# Mutating a minibinder against a bacterial DUF433 domain-containing protein

The target is a bacterial DUF433 domain-containing protein.

Target sequence: MVEKLILSNPSVMMGKPVIAGTRITVEHILEKLAAGETVEQILDAHPRLTKDAIRAALDFAAKALKADVVYPVAESA

Starting binder sequence: SNLDDENLTEAEDEAGMRAGRRLFRRLAAGLLKGELSRRDERILAMALYLTVRAVKNGNESDYRAFARYVRKIQ

Modelled complex:
Amino acid sequence: MVEKLILSNPSVMMGKPVIAGTRITVEHILEKLAAGETVEQILDAHPRLTKDAIRAALDFAAKALKADVVYPVAESA
Amino acid sequence: SNLDDENLTEAEDEAGMRAGRRLFRRLAAGLLKGELSRRDERILAMALYLTVRAVKNGNESDYRAFARYVRKIQ
Repeated sequence: MVEKLILSNPSVMMGKPVIAGTRITVEHILEKLAAGETVEQILDAHPRLTKDAIRAALDFAAKALKADVVYPVAESA
Repeated sequence: SNLDDENLTEAEDEAGMRAGRRLFRRLAAGLLKGELSRRDERILAMALYLTVRAVKNGNESDYRAFARYVRKIQ
């Protein structure tokens, strides 16, 4: 797994998942891809990112979709 | 008690979510290889948009919108 490339640190971006060694959030990468930017464009704009980082962000998104089957018990009840 | 229709809707959502995750992984692999058709790129872009919204907002309706979208394009 490539989850070691994604870290959550309360001191970095309010604890949002980021790519290790950067301040680039997983959300930011996913937003760029959703907006139609290519992997090549993203890597060109962020020299410290690798294809593995993009893959890790996509894998994070896939896991997020899996985990959301469990609804919060909270206020909708 | 008399809300079996609601259960059927949730079962359809789960099936759509499984199909959507499978499709998402396939399209993501193609994206990394630079081998997606224009149609598949648009599908992935929509899936990513809905996923980002769901993660950002914690809004379950966005996940259901993704599942419905995936079923619609099957």

All structures and binding outcomes here are computed predictions, and none has been measured.

## R64->K

What happens when lysine replaces R64 in the binder's fourth helix?

Prediction: The mutation is expected to make little difference. It keeps the positive charge, and neither version settles into a reliable pose on the target, so there are no contacts to compare. The starting design remains the current lead.

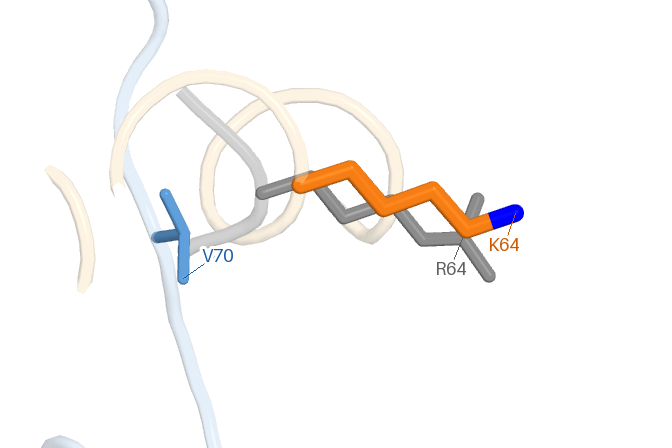
R64->K is shown with target V70, with the old side chain in gray, the new one in orange and the target's residues in blue. Dashes in these pictures mark polar contacts in a single prediction; the description keeps to bonds found in a majority of the models.

## M17->F

Does an aromatic ring in place of M17, in the binder's second helix, change things?

Prediction: No real change is expected. Phenylalanine is bulkier and stiffer than methionine, but the binder's placement stays uncertain, and M17 is kept.

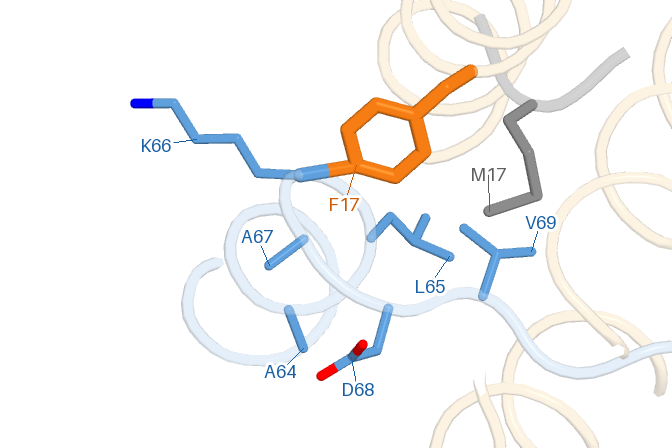
M17->F appears with the target stretch from A64 to V69.

## A45->Q

How does the binder fare with glutamine replacing A45 in its third helix?

Prediction: This is expected to help. The binder now adopts a well-defined pose, with Q45 resting against target A34 and G36, where a helix gives way to a loop. Those small residues plausibly leave room for a longer side chain, and their exposed backbone may suit a polar one. This mutant becomes the current lead.

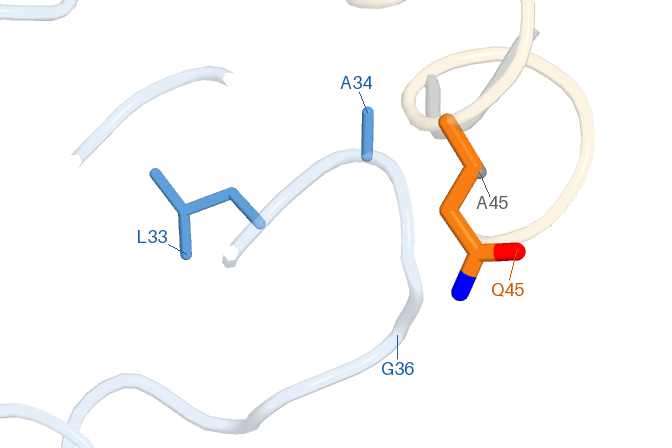
A45->Q is drawn with target L33, A34 and G36.

## L32->F

What if L32, in the binder's second helix, becomes phenylalanine?

Prediction: The swap is expected to hurt. L32 lies against target K51, I54, R55 and L58 and makes a backbone hydrogen bond to K51. Phenylalanine keeps those neighbors but loses the bond, perhaps because its ring shifts the backbone. The current lead keeps leucine.

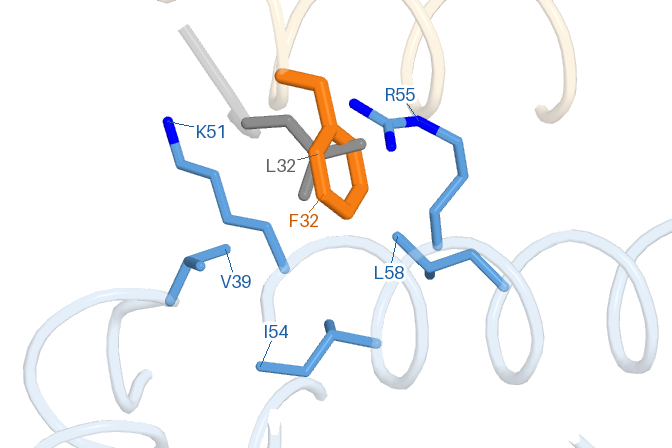
L32->F is shown among target V39, K51, I54, R55 and L58.

## L32->R + L48->E

What comes of placing charges at binder L32 and L48, in the second and third helices?

Prediction: Together they are expected to hurt badly. In the current lead, L32 covers the patch around target I54 and L58, while L48 meets target L33 and A34. The mutant has no dependable pose. Burying charges against these nonpolar residues is probably costly, though the blame cannot be divided between the mutations. Both are dropped.

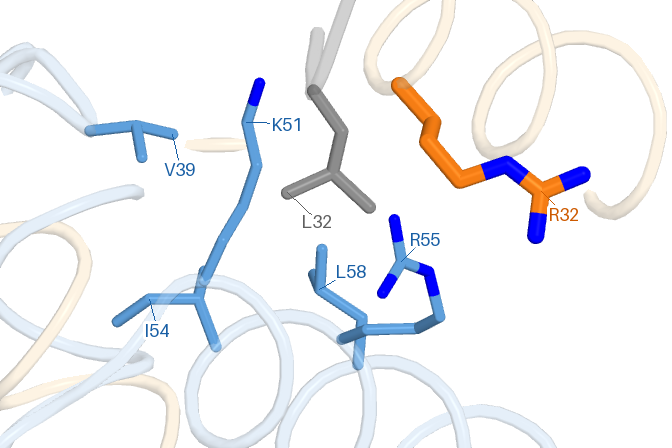
L32->R is shown with target V39, K51, I54, R55 and L58.

## V52->A

How does trimming V52 to alanine in the binder's third helix play out?

Prediction: The trim is expected to hurt. Valine touches target L30 and E31, whereas alanine reaches only L30. Binder K56 also loses its salt bridge to target E31, and binder M17 parts from target L65. Alanine seems too short to support this part of the interface, so V52 stays.

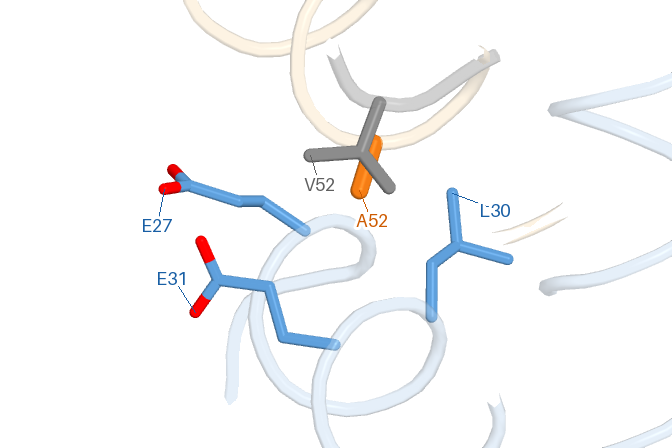
V52->A appears beside target E27, L30 and E31.

## F24->V + L32->F

What if phenylalanine at 32 is paired with valine at 24, both in the binder's second helix?

Prediction: The pair is expected to be roughly neutral. F24 spans target L58, A61, A62 and L65, while valine only grazes L58. F32 again lacks the hydrogen bond to target K51 but now reaches V39. Binder L48 gains target L58, and binder R21 shifts from target L65 to A62.

Since L32->F alone is expected to hurt, the smaller residue at 24 may let the helix resettle around the new ring. Neither mutation is carried forward.

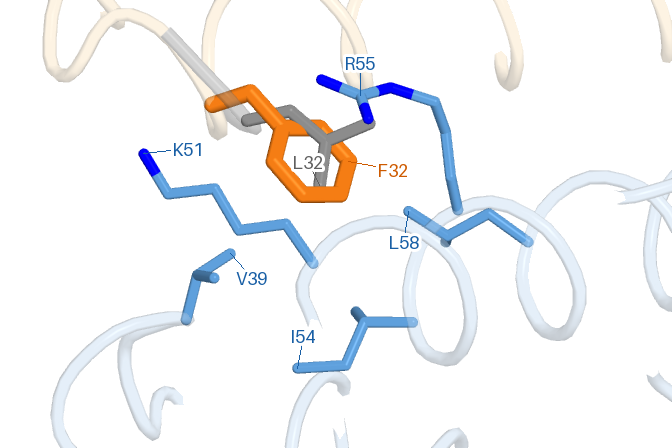
The L32->F mutation of this pair is drawn with target V39, K51, I54, R55 and L58.

## K56->I

What does isoleucine do in place of K56, in the binder's third helix?

Prediction: It is expected to hurt. Lysine forms salt bridges with target E27 and E31. Isoleucine still touches E27 but has no charge to offer this acidic patch, which likely explains the setback. K56 is retained.

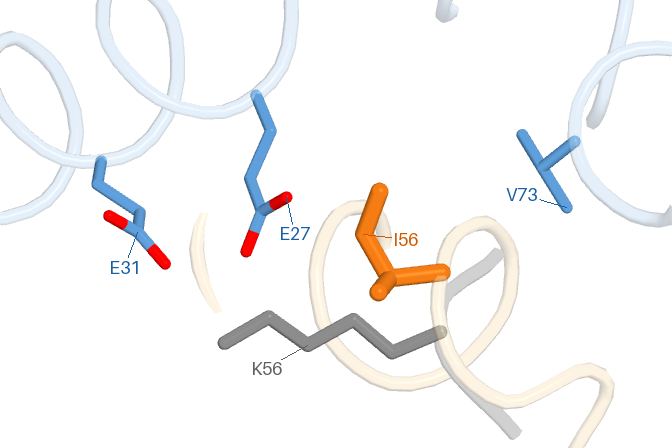
K56->I is shown with target E27, E31 and V73.

## R21->I

And what does isoleucine do in place of R21, in the binder's second helix?

Prediction: Here it is expected to neither help nor hurt. Both side chains lie against target L65 and K66, suggesting that arginine contributes through its hydrocarbon stem more than its charge. The current lead is unchanged.

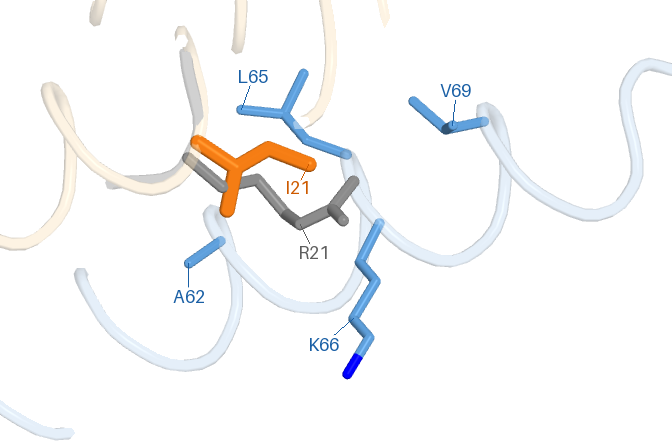
R21->I appears with target A62, L65, K66 and V69.

## A28->L

What follows when A28, in the binder's second helix, grows into leucine?

Prediction: This is expected to hurt severely. Alanine sits directly against target L58, and with leucine the binder can no longer be placed with confidence. The likely reason is crowding, with a methyl group already filling the available space. A28 stays.

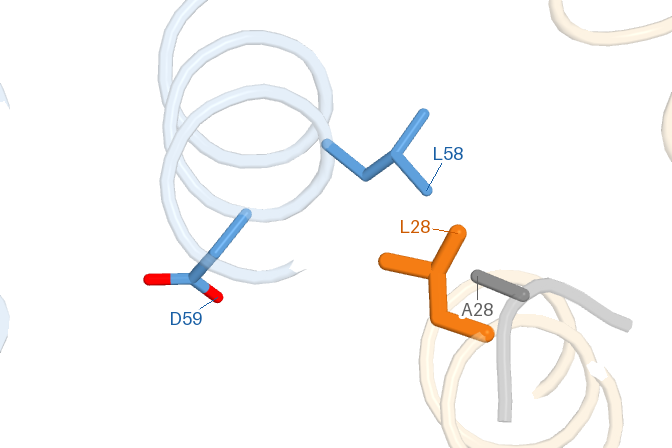
A28->L is drawn beside target L58 and D59.

## R21->Q + L31->Y

How do glutamine at 21 and tyrosine at 31 fare in the binder's second helix?

Prediction: The combination is expected to hurt. In the current lead, R21 contacts target L65 and K66, and L31 nestles against target L33 and V39. The mutant's pose is uncertain. Position 21 tolerates isoleucine, so an oversized tyrosine is a reasonable suspect, but neither mutation is tested alone. The pair is set aside.

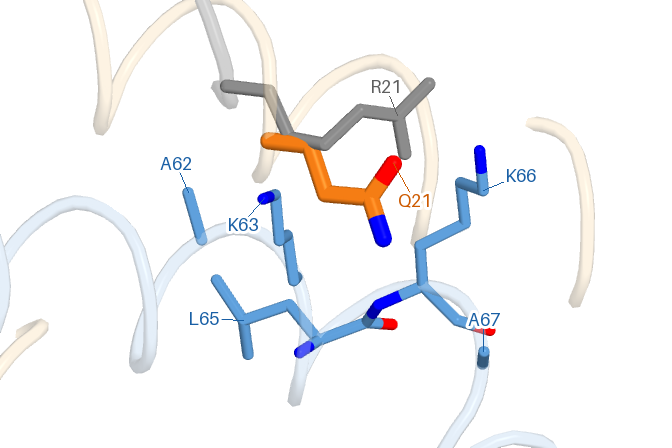
R21->Q is shown with target A62, K63, L65, K66 and A67.

## F24->K + K56->R

What about lysine at 24 in the binder's second helix, with arginine at 56 in its third?

Prediction: These are expected to hurt a great deal. No reliable pose remains to preserve F24's contacts with target L58, A61, A62 and L65, or K56's salt bridges to target E27 and E31. Arginine conserves the charge at 56, so lysine facing a hydrophobic patch seems the likelier cause, although the effects are not separated. Neither is kept.

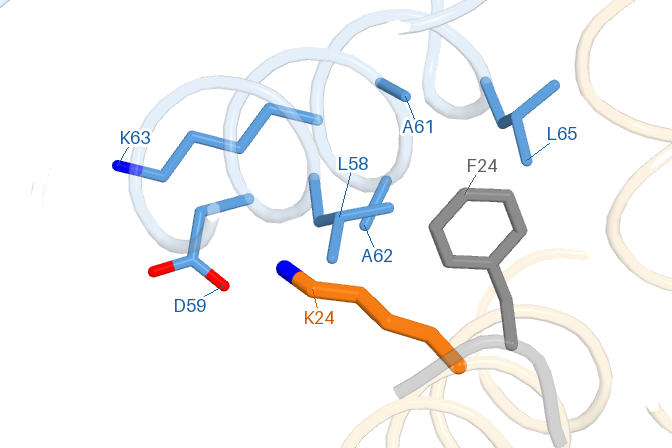
F24->K appears with target residues including L58, A61, A62 and L65.

## Q45->Y

How does tyrosine compare with glutamine at 45, in the binder's third helix?

Prediction: Tyrosine is expected to hurt sharply. Glutamine's fit against target A34 and G36 gives way to an unresolved binding position. A broad, rigid ring may be unable to lie against the end of the target helix as a flexible chain can. Q45 remains.

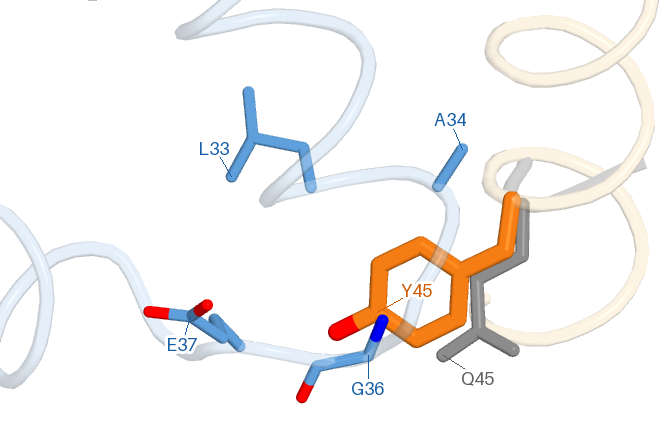
Q45->Y is drawn with target L33, A34, G36 and E37.

## Q45->V

How does the smaller valine compare at that same binder position?

Prediction: It too is expected to hurt greatly. The well-defined pose is lost, perhaps because valine cannot reach target A34 and G36 as glutamine does. Alongside alanine and tyrosine, this points to a need for some mix of length, flexibility and polarity. The current lead keeps Q45.

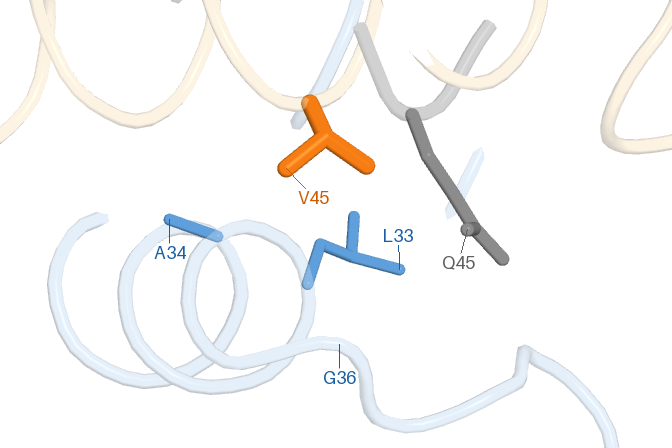
Q45->V is shown beside target L33, A34 and G36.

## D13->V

What happens when valine replaces the acidic D13 in the binder's second helix?

Prediction: The mutation is expected to help. Neither residue makes a consistent contact with the target, and although binder L48 gains target L58 some distance away, the contacts do not really explain the result. This mutant, carrying Q45 and V13, becomes the current lead.

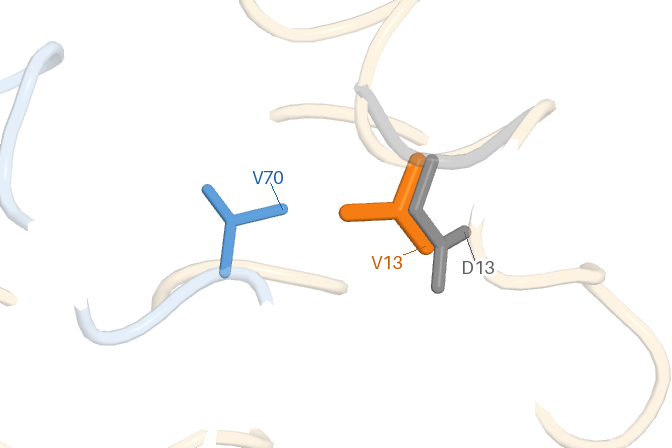
D13->V appears with target V70.

## E14->R + A54->I

What is the effect of arginine at 14 in the binder's second helix and isoleucine at 54 in its third?

Prediction: The pair is expected to help substantially. Neither E14 nor A54 steadily engages the target. R14 now lies against target loop residues A67 and Y71, while I54 brushes target A64 and L65. Binder R21 gains target A62, although binder L48 loses target L58 and binder K56 loses its salt bridge to target E27.

Arginine's reach may help hold the loop, and isoleucine may add hydrophobic packing nearby, but the credit belongs to the pair. Both join the current lead.

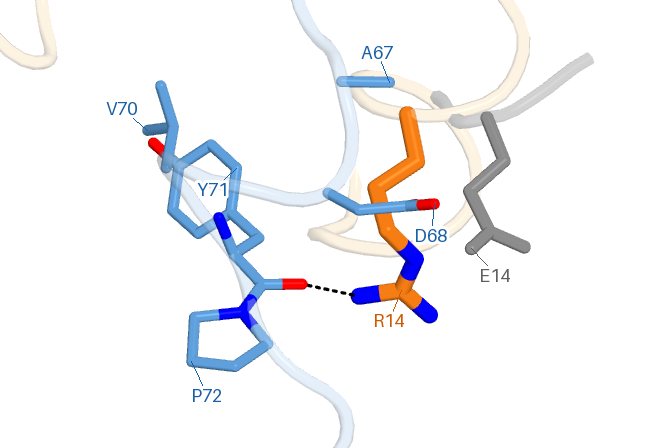
E14->R is drawn with target A67, D68, V70, Y71 and P72.

## V13->F + V52->K

What if binder V13, in the second helix, becomes phenylalanine while V52, in the third, becomes lysine?

Prediction: Little net change is expected. V13 touches target Y71 in the current lead, and phenylalanine adds A67 and V70. K52 keeps target L30 and E31 and adds E27. Binder V55 gains target L30 and A61, and binder Y63 hydrogen-bonds to the backbone of target A64.

In exchange, binder L32 loses target I54, binder Q45 loses target G36, and binder K56 loses its salt bridge to target E31. The gains and losses may cancel, and the current lead stands.

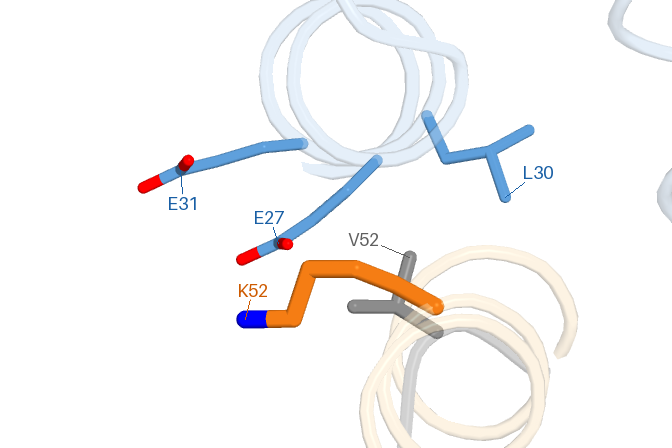
V52->K is shown with target E27, L30 and E31.

## D13->V + E14->R + A45->Q + A54->I

The best design of the series carries these four mutations. It has a confidently modelled interface and is predicted to bind far better than the start.

Final binder sequence: SNLDDENLTEAEVRAGMRAGRRLFRRLAAGLLKGELSRRDERILQMALYLTVRIVKNGNESDYRAFARYVRKIQ

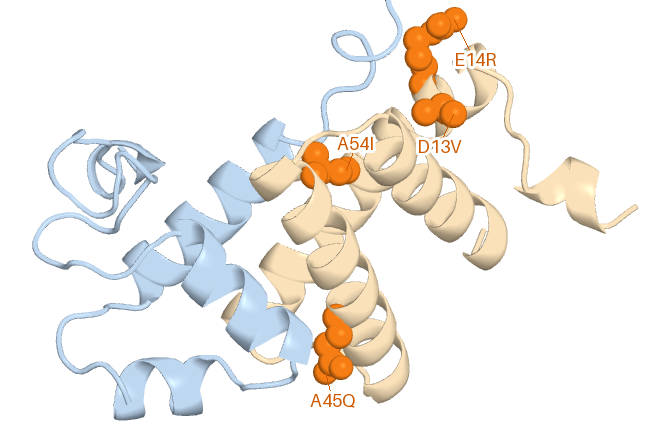
The whole final complex shows the target in pale blue and the binder in pale orange, with side chains that differ from the start as orange spheres.

## What this target wants from a binder

The predictions favor a hydrophobic center built from the binder's second and third helices. Binder F24, A28 and L32 gather around target L58, while binder L31 and L48 cover target L33. Fit appears to matter more than bulk: position 28 favors a small side chain, and phenylalanine at 32 is tolerated only alongside valine at 24.

Around that center, they favor glutamine at 45 against target A34 and G36, a residue at 52 large enough to reach target E31, and lysine at 56 facing the acidic E27 and E31. Valine is preferred to aspartate at 13, and R14 with I54 is favored as a pair, with R14 extending the interface along the target loop at A67 and Y71. Position 21 accepts either arginine or isoleucine.

The predictions argue against leucine at 28, alanine, valine or tyrosine at 45, alanine at 52 and isoleucine at 56. Charges at 24, 32 and 48 and tyrosine at 31 also look best avoided, though that evidence comes only from paired mutations.